A nanobody against a phage gp6-like head-tail connector protein

The binder covers a largely helical face of a phage gp6-like head-tail connector protein from Bacillaceae. Aromatic and aliphatic side chains form a greasy strip along this face, with acidic residues beside it and loops at its edges. The structures are computed, and each outcome is a prediction of the interface rather than a measured affinity.

Target, possibly one domain of the full protein: MDVQTIKIMLGITTDRHDAYLEEVIPLFIDFAKDYCNNRFLVDGEEKLPAGVKLFVAKAIEFNMSPSNLSARSMGDVSYSYETELPESVMRHLKPYRRLRVV

Starting nanobody: QVQLVESGGGLVQAGGSLRLSCAASGSIDSMNIIGWYRQAPGKQREVVATSIKRSFTYYADSVKGRFTISRDNDKNTVDLQMNNLKPEDTADYYCRAMELSDGGPFQWYWGQGTQVTVSS

Here is the predicted structure of the unmutated complex.
């Protein structure tokens, strides 16, 4: 999954974000693998499911957006140690979670 | 332009702890990505830990469970708490940040580095 794929999925038409995208795409993929307890390997090659690719795009979209959330605006949210991503983004990973490997 | 200054490096025995600090001349709140990289002699530079604002923190597998990165907006620093240090953690440690630009090009900033030596 590369910068151009993310740009197409998000409707980004400029190169201004390319360096940012190059840095974060691998990190969001690694997060998804760890969260799912799954390396997504098929015959030794990485094959990300479509839902995981959608997670990466949505998480990057959220990360790039201005935030208007504050403690005064919403009250304190129960904190999450593994992520500050919203549930609407995180739900894309839930079908791919492997809680125990057999 | 933002300047990043690392501190807290030094010599420590295996099993020990160090806390590295990266002080920024601009606001760390404007840094969408800020983290720590390291380079051991004769090796390629590698990412150690990276804080991605409003998303998550990344840790390299070799440091998970031992190192903790944190942003301190009051001190305007990004700290790396290193516990249970091993000789293989010996390296130059660098702070790196990327600012999300208000319509200009993205800017990467690097610190000068701080040396960490872990002896057995």
């Amino acid at each position: 999954m590369d910068v151009q794929t993310i740009k197409i999925m998000l409707g980004i038409t400029t190169d201004r974000h390319d360096a940012y995208l190059e840095e974060v795409i691998p990190l969001f993929i690694d997060f998804a693998k760890d969260y799912c307890n799954n390396r997504f390997l098929v015959d030794g090659e990485e094959k990300l499911p479509a839902g995981v690719k959608l997670f990466v795009a949505k998480a990057i979209e959220f990360n790039m957006s201005p935030s208007n959330l504050s403690a005064r605006s919403m009250g304190d949210v129960s904190y999450s140690y593994e992520t500050e991503l919203p549930e609407s983004v995180m739900r894309h990973l839930k079908p791919y979670r492997r809680l125990r490997v057999v | 332009q933002v300047q990043l200054v690392e501190s807290g490096g030094g010599l420590v025995q295996a099993g020990g702890s160090l806390r590295l600090s990266c002080a920024a001349s601009g606001s760390i709140d404007s840094m969408n990505i800020i983290g720590w990289y390291r380079q051991a002699p004769g090796k390629q530079r590698e990412v150690v830990a990276t804080s991605i604002k409003r998303s998550f923190t990344y840790y390299a597998d070799s440091v998970k469970g031992r190192f903790t990165i944190s942003r301190d907006n009051d001190k305007n620093t990004v700290d790396l708490q290193m516990n249970n240090l091993k000789p293989e953690d010996t390296a130059d440690y660098y702070c790196r940040a990327m600012e999300l630009s208000d319509g200009g090009p993205f800017q990467w900033y690097w610190g000068q580095g701080t040396q960490v030596t872990v002896s057995s």

Numbering is sequential along each chain, not by an antibody scheme. At the start, the binder's CDR2 lies over target Leu27, Phe28 and Phe31 and hydrogen-bonds to the region around Asn63 and the loop at Thr83 and Glu84. Its CDR1 and CDR3 meet target Tyr20. Binder Tyr37 and Arg96 engage target Glu23, and binder Lys64 pairs with target Asp34. Every swap is in the binder, and each mutant is built on and compared with the incumbent, the best design so far.

Mutant 1. The p.Ile52Thr/p.Phe106Leu mutant is predicted to bind less tightly than the incumbent. In CDR2, Ile52 packs against target Leu27 and Phe28; threonine keeps Leu27 and hydrogen-bonds to Asn63, but lets go of Phe28. In CDR3, Phe106 rests on target His17 and Tyr20, whereas leucine only grazes that area. The new hydrogen bond apparently does not repay the lost packing, though either swap could be responsible.

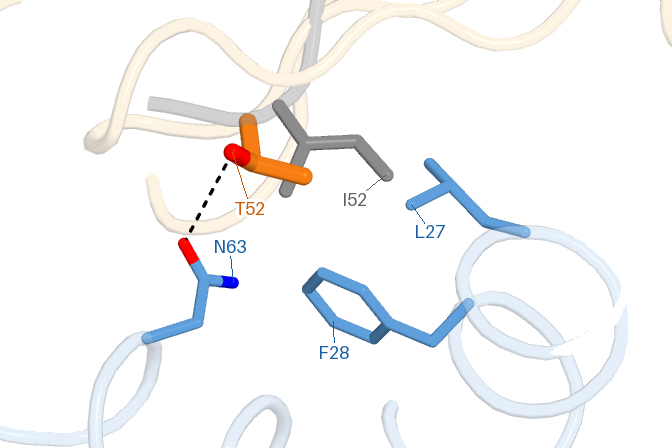
The p.Ile52Thr swap beside target Leu27, Phe28 and Asn63, with the old side chain gray, the new one orange and target residues blue. Throughout, dashed lines are the polar contacts of just the one model drawn; the text follows the consensus of the predictions, so the two can differ.

Mutant 2. With p.Arg54Ile/p.Ser55Thr, predicted affinity falls sharply. In CDR2, Arg54 leans on target Phe62 and hydrogen-bonds to the backbone of Phe62 and Ser65. Its neighbor Ser55 nestles against target Phe28 and Leu85 while its backbone bonds to Thr83 and Glu84. The mutant has no reliable docked structure. Isoleucine cannot make arginine's side-chain hydrogen bonds, and threonine's extra methyl may crowd a close fit.

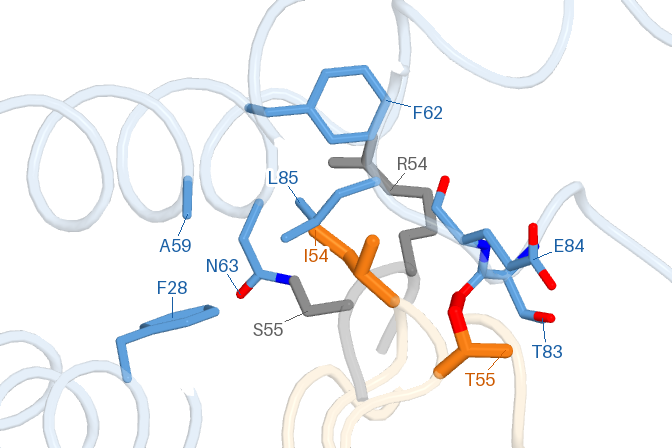
The p.Arg54Ile and p.Ser55Thr swaps with target Phe28, Phe62, Asn63, Glu84 and Leu85.

Mutant 3. p.Arg54Glu/p.Gly103Gln on the target: a large predicted impairment. The model cannot place this binder with confidence. Glutamate cannot donate Arg54's hydrogen bonds to the target backbone, and it might be repelled by target Glu84 nearby. In CDR3, glutamine replaces a glycine whose backbone bonds to target Arg16. The two effects cannot be separated.

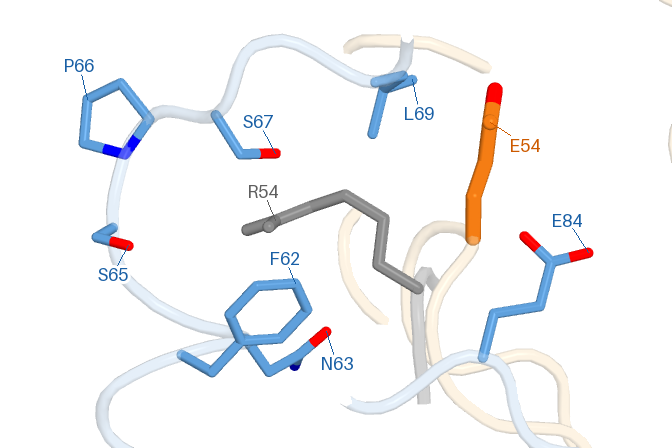
The p.Arg54Glu swap with target Phe62, Asn63, Ser65 and Glu84.

Mutant 4. Looking at p.Phe56Trp/p.Leu100Ala, the computed binding verdict is unfavorable. Phe56 of CDR2 sits on target Leu27, Phe28 and Phe31. Tryptophan retains both aromatic partners and reaches Thr83 but leaves Leu27, suggesting that the larger ring fits this strip differently. Position 100, in CDR3, has no lasting target contact as either leucine or alanine, so the ring is the likelier cause.

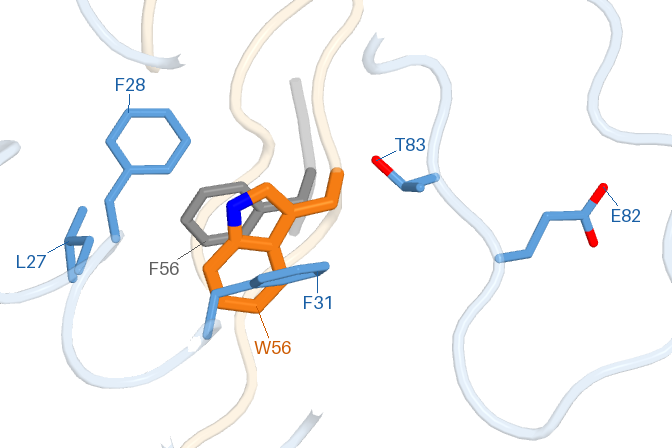
The p.Phe56Trp swap with target Leu27, Phe28, Phe31 and Thr83.

Mutant 5. The complex bearing p.Lys53Ala/p.Ser55Asp is expected to be much looser than the incumbent's. No dependable binding arrangement emerges. Lys53 of CDR2 bonds to target Asn63 through its backbone, which alanine could in principle do too. Aspartate at 55 is more suspect, since it would put a charge against the target's nonpolar Phe28 and Leu85.

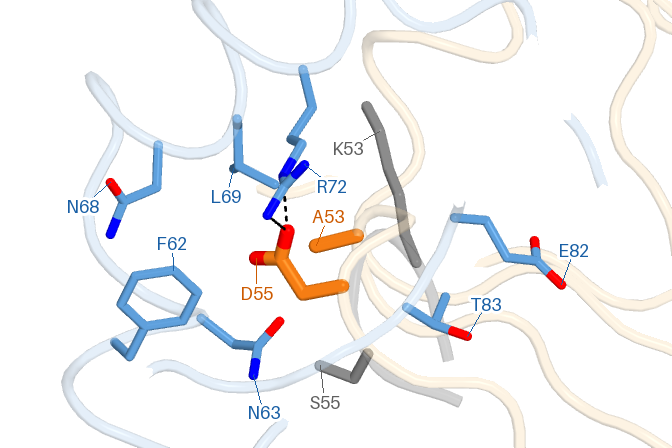
The p.Ser55Asp and p.Lys53Ala swaps with target Phe62, Asn63, Glu82 and Thr83.

Mutant 6. p.Lys53Glu/p.Ser55Val/p.Phe56Gly in the nanobody: predicted to be a far poorer binder. These CDR2 swaps reverse a charge, put a branched side chain in Ser55's niche and remove the ring that covers target Leu27, Phe28 and Phe31. The docking becomes uncertain, and any of them could contribute.

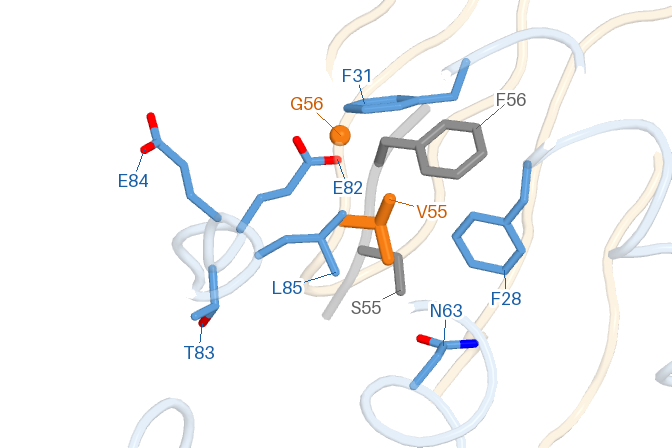
The p.Ser55Val and p.Phe56Gly swaps with target Phe28, Phe31, Thr83 and Leu85.

Mutant 7. The p.Thr50Ile/p.Leu100Phe/p.Gly103Glu mutant is predicted to bind about as well as the incumbent. Isoleucine at CDR2 position 50 turns a glancing touch on target Leu27 into real packing, and Phe100 finds target Met64. Glu103 only brushes target Arg16, while the backbone bond to that residue passes to binder Asp102. The added nonpolar contact brings no clear net gain, and the incumbent stays.

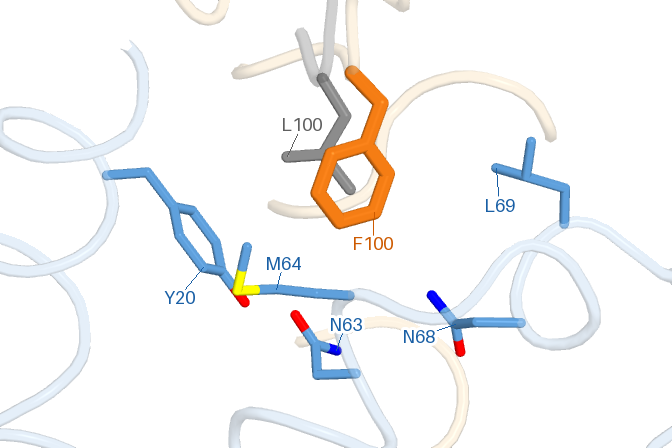
The p.Leu100Phe swap with target Tyr20, Asn63, Met64 and Leu69.

Mutant 8. Given p.Ile33Val/p.Ser55Asn/p.Gly104Leu, affinity is expected to drop steeply. Valine shortens the CDR1 side chain that lies on target Tyr20 and Val24, asparagine enlarges position 55, and leucine adds bulk to a CDR3 glycine that skims target Arg16. No trustworthy complex results. Crowding at 55 would fit the earlier mutants, but it is not isolated here.

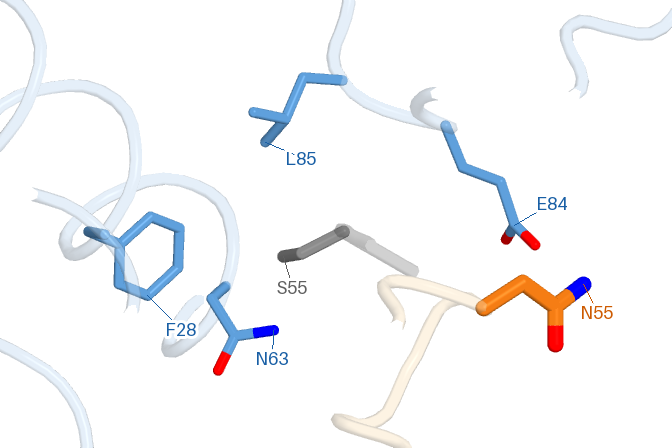
The p.Ser55Asn swap, with the mutant laid onto the earlier design's pose, beside target Phe28, Asn63, Glu84 and Leu85.

Mutant 9. p.Arg54Ser/p.Tyr58Pro/p.Leu100Phe on the target: a predicted impairment. Ser54 hydrogen-bonds to target Arg72 but gives up arginine's hold on Phe62 and Ser65. In CDR2, Tyr58 spans target Leu27 and Asp30; proline keeps only Leu27 and may also distort the strand. Phe100 now settles on target His17, which apparently cannot offset those losses.

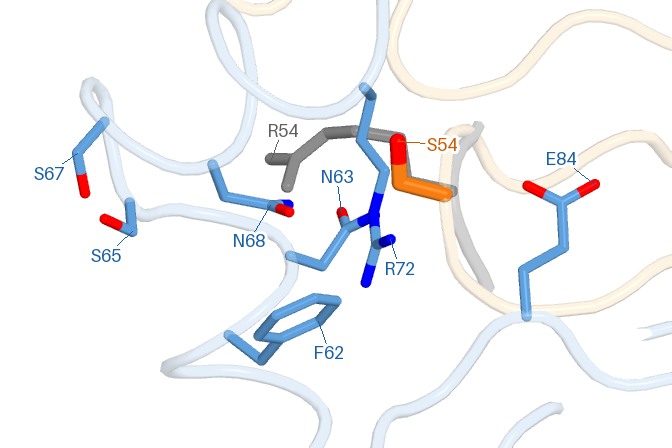
The p.Arg54Ser swap with target Phe62, Ser65, Arg72 and Glu84.

Mutant 10. For p.Thr50Val/p.Ser55His, the modelled binding verdict is unfavorable. Its position on the target is unresolved. Valine is about the size of Thr50, which hardly meets target Leu27, and the larger isoleucine was tolerated in mutant 7. Suspicion therefore falls on fitting a histidine ring between binder position 55 and target Phe28 and Leu85.

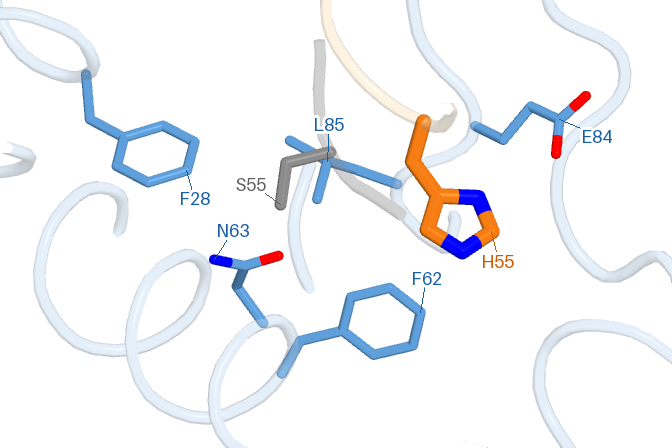
The p.Ser55His swap with target Phe28, Phe62, Asn63 and Leu85.

Mutant 11. The complex bearing p.Ser30Arg/p.Asp102Pro is predicted to be tighter than the incumbent's. Neither position 30 in CDR1 nor 102 in CDR3 holds a steady target contact before or after, although binder Asn32 gains a backbone hydrogen bond to target Asn63. Direct contacts do not explain the result. Proline may stiffen CDR3, and the more positive charge may suit the acidic surface. Both swaps carry forward in the new incumbent.

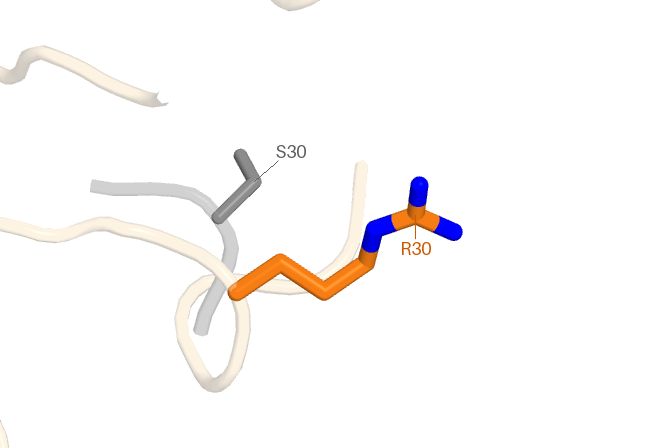
The p.Ser30Arg swap, with no target residue close enough to be drawn.

Mutant 12. p.Gly103Asp/p.Gln107Arg/p.Trp108Leu in the nanobody: expected to be a better binder than the incumbent. All three lie in CDR3. Gly103 has no stable contact in the incumbent, and aspartate only brushes target Arg16. Position 107 stays out of steady contact, and leucine reduces Trp108's packing on target Ala19 to a light touch. Elsewhere, binder Lys53 and Arg54 settle against target Asn68, with Lys53 losing its bond to Asn63. The benefit may be indirect, as the swapped residues' own contacts do not account for it. All three swaps are kept.

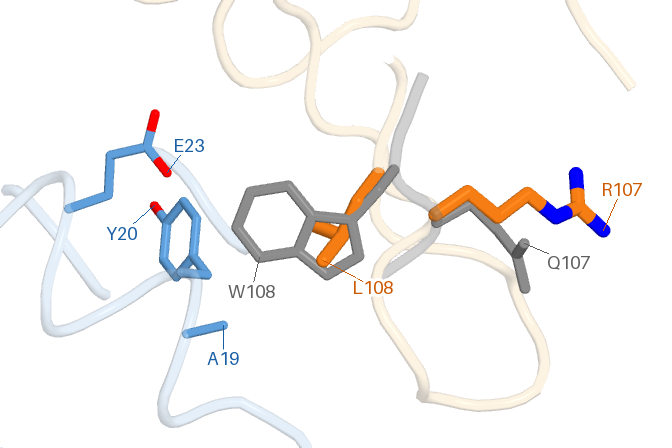
The p.Trp108Leu and p.Gln107Arg swaps with target Ala19, Tyr20 and Glu23.

Mutant 13. The p.Asn32Tyr/p.Arg54Phe/p.Ser55Ala mutant is predicted to bind far less tightly than the incumbent. In CDR1, tyrosine replaces Asn32's hydrogen bonds to target Asn63 with packing alone. Phe54 stays against target Asn68 and bonds through its backbone to Glu84, but loses arginine's contact with Phe62 and its bond to the Asn68 backbone. Ala55 preserves the backbone bonds to target Thr83 and Glu84 and packs on Phe28 and Leu85. Lost polar contacts may matter, but no single swap can be blamed.

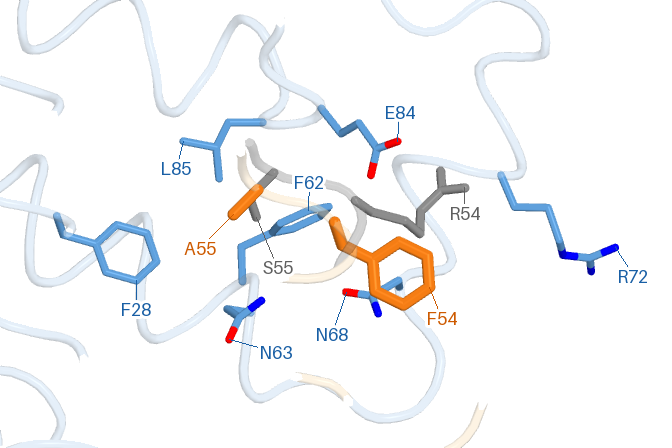
The p.Ser55Ala and p.Arg54Phe swaps with target Phe28, Phe62, Asn68, Glu84 and Leu85.

Mutant 14. With p.Ile33Leu/p.Arg54Phe, predicted affinity decreases. Ile33 packs on target Val24, while the differently branched leucine only skims Tyr20, Glu23, Val24 and Leu27. Phe54 lies against target Phe62, Asn68 and Leu69 but lacks arginine's hydrogen bond, and binder Asn32 loses its own backbone bond to target Asn63. A looser CDR1 fit is one plausible cost.

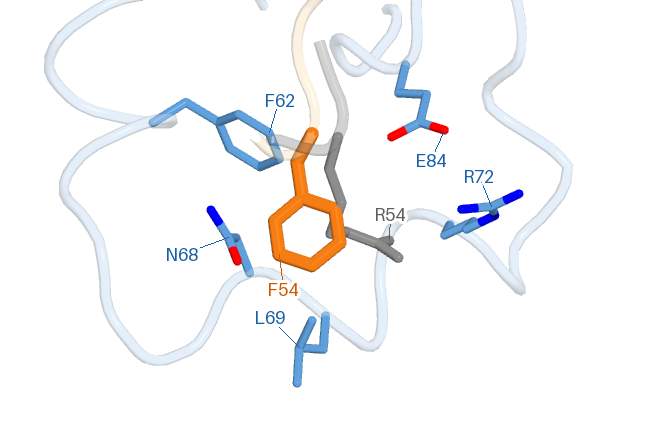
The p.Arg54Phe swap with target Phe62, Asn68, Leu69 and Arg72.

Mutant 15. p.Asn32Tyr/p.Lys53Leu on the target: a severe predicted impairment. Tyr32 again trades hydrogen bonds to target Asn63 for packing. Leu53 bonds to Asn63 through its backbone but abandons lysine's contact with target Asn68, and binder Phe106 leaves target Met64. This polar patch may be poorly served by greasier side chains at 32 and 53, though their shares are unknown.

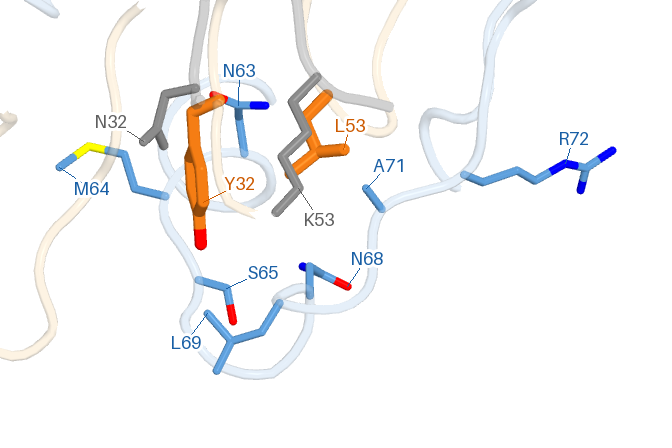
The p.Asn32Tyr and p.Lys53Leu swaps with target Asn63, Met64, Asn68 and Leu69.

Mutant 16. Looking at p.Arg54Phe/p.Ser55Ala, the computed binding verdict is strongly unfavorable. This is mutant 13 with Asn32 retained, so tyrosine is not needed for a large loss. Phe54 leaves target Phe62 and Asn68 for Leu69 and a backbone bond to Glu84. Ala55 keeps serine's backbone bonds and adds packing on target Phe28. Both mutants with this pair fare worse than mutant 14, which retains Ser55. That hints that the hydroxyl matters as well as small size, although the incumbent's contacts do not show why.

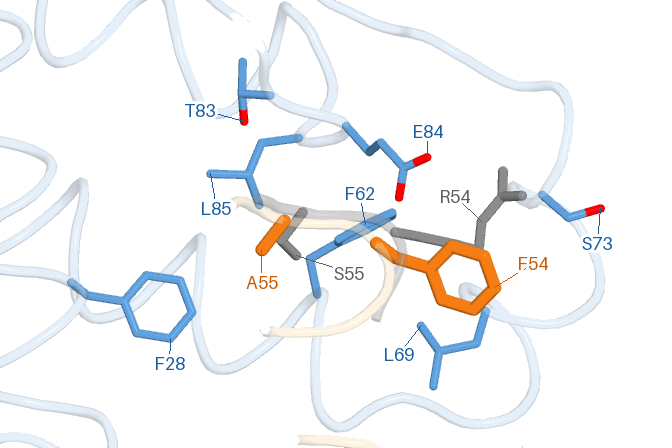
The p.Arg54Phe and p.Ser55Ala swaps with target Phe28, Phe62, Leu69, Thr83 and Glu84.

Mutant 17. The complex bearing p.Arg54Phe/p.Phe106Ala is predicted to be tighter than the incumbent's. Phe54 leaves target Phe62 and lies along Asn68, Ala71, Arg72 and Ser73. Ala106 surrenders the old ring's packing on target His17, Tyr20 and Met64, and only grazes Arg16 and His17. Binder Asp29 gains a salt bridge to target Arg72 and a backbone bond with Ser73, while Asn32 releases target Asn63 and Ile33 leaves Val24. Removing bulk at 106 may let the interface resettle around this target loop. Since Phe54 also appears in poorer mutants, the credit belongs to the pair, and both swaps are kept.

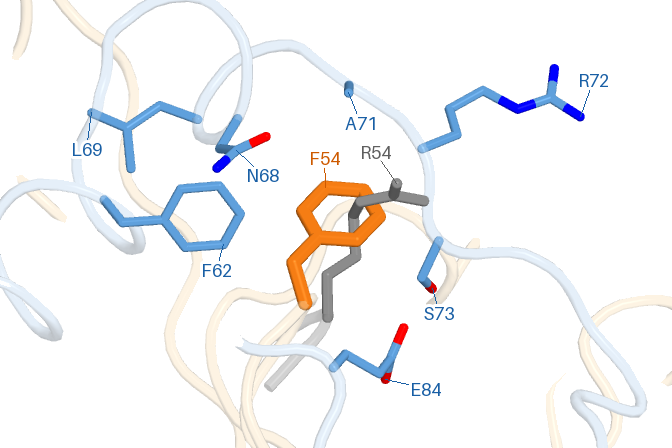
The p.Arg54Phe swap with target Asn68, Ala71, Arg72 and Ser73.

Mutant 17 is the best design overall, with a confidently modelled interface and far better predicted binding than the start. It carries p.Ser30Arg/p.Arg54Phe/p.Asp102Pro/p.Gly103Asp/p.Phe106Ala/p.Gln107Arg/p.Trp108Leu.

Final nanobody: QVQLVESGGGLVQAGGSLRLSCAASGSIDRMNIIGWYRQAPGKQREVVATSIKFSFTYYADSVKGRFTISRDNDKNTVDLQMNNLKPEDTADYYCRAMELSPDGPARLYWGQGTQVTVSS

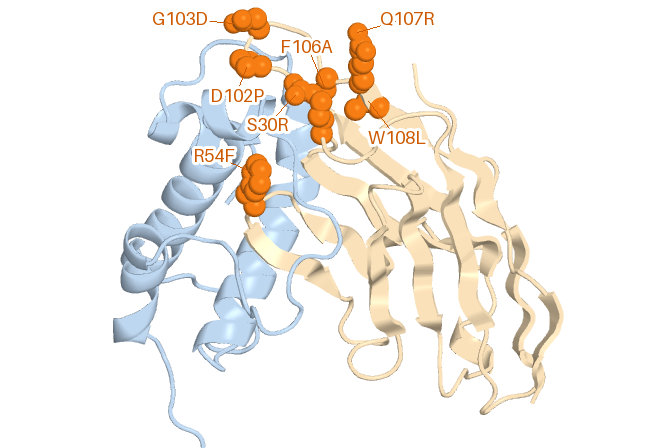
The whole final complex, with the target pale blue, the binder pale orange and side chains that differ from the start as orange spheres.

The predictions favor a binder that covers the target's Leu27, Phe28 and Phe31 with well-fitted nonpolar side chains, here Ile52, Phe56 and Tyr58. They favor serine at binder position 55, tucked against target Phe28 and Leu85, with backbone bonds to Thr83 and Glu84 and, in the final model, a hydrogen bond to Asn63. Every mutant that replaces it fares worse, and those with larger residues lose a reliable pose, though none changes it alone. The acidic flank is met by hydrogen-bond donors and positive charge: binder Tyr37 and Arg96 for target Glu23, and binder Lys64 for target Asp30 and Asp34.

The best design also grips the target from Asn68 to Ser73, using binder Lys53 for hydrogen bonds to the backbone, Phe54 for packing and Asp29 for a salt bridge to Arg72. Phenylalanine at 54 is favored only together with Ala106. CDR3 then covers target Tyr20 with Met98 and Leu100, and target Pro66 and Leu69 with Pro102, without needing large aromatics at 106 or 108. With the caveat that all were tested in combination, the predictions argue against bulk or charge at binder position 55, glycine or tryptophan at 56, threonine at 52, proline at 58, tyrosine at 32, and replacing Ile33 or Lys53.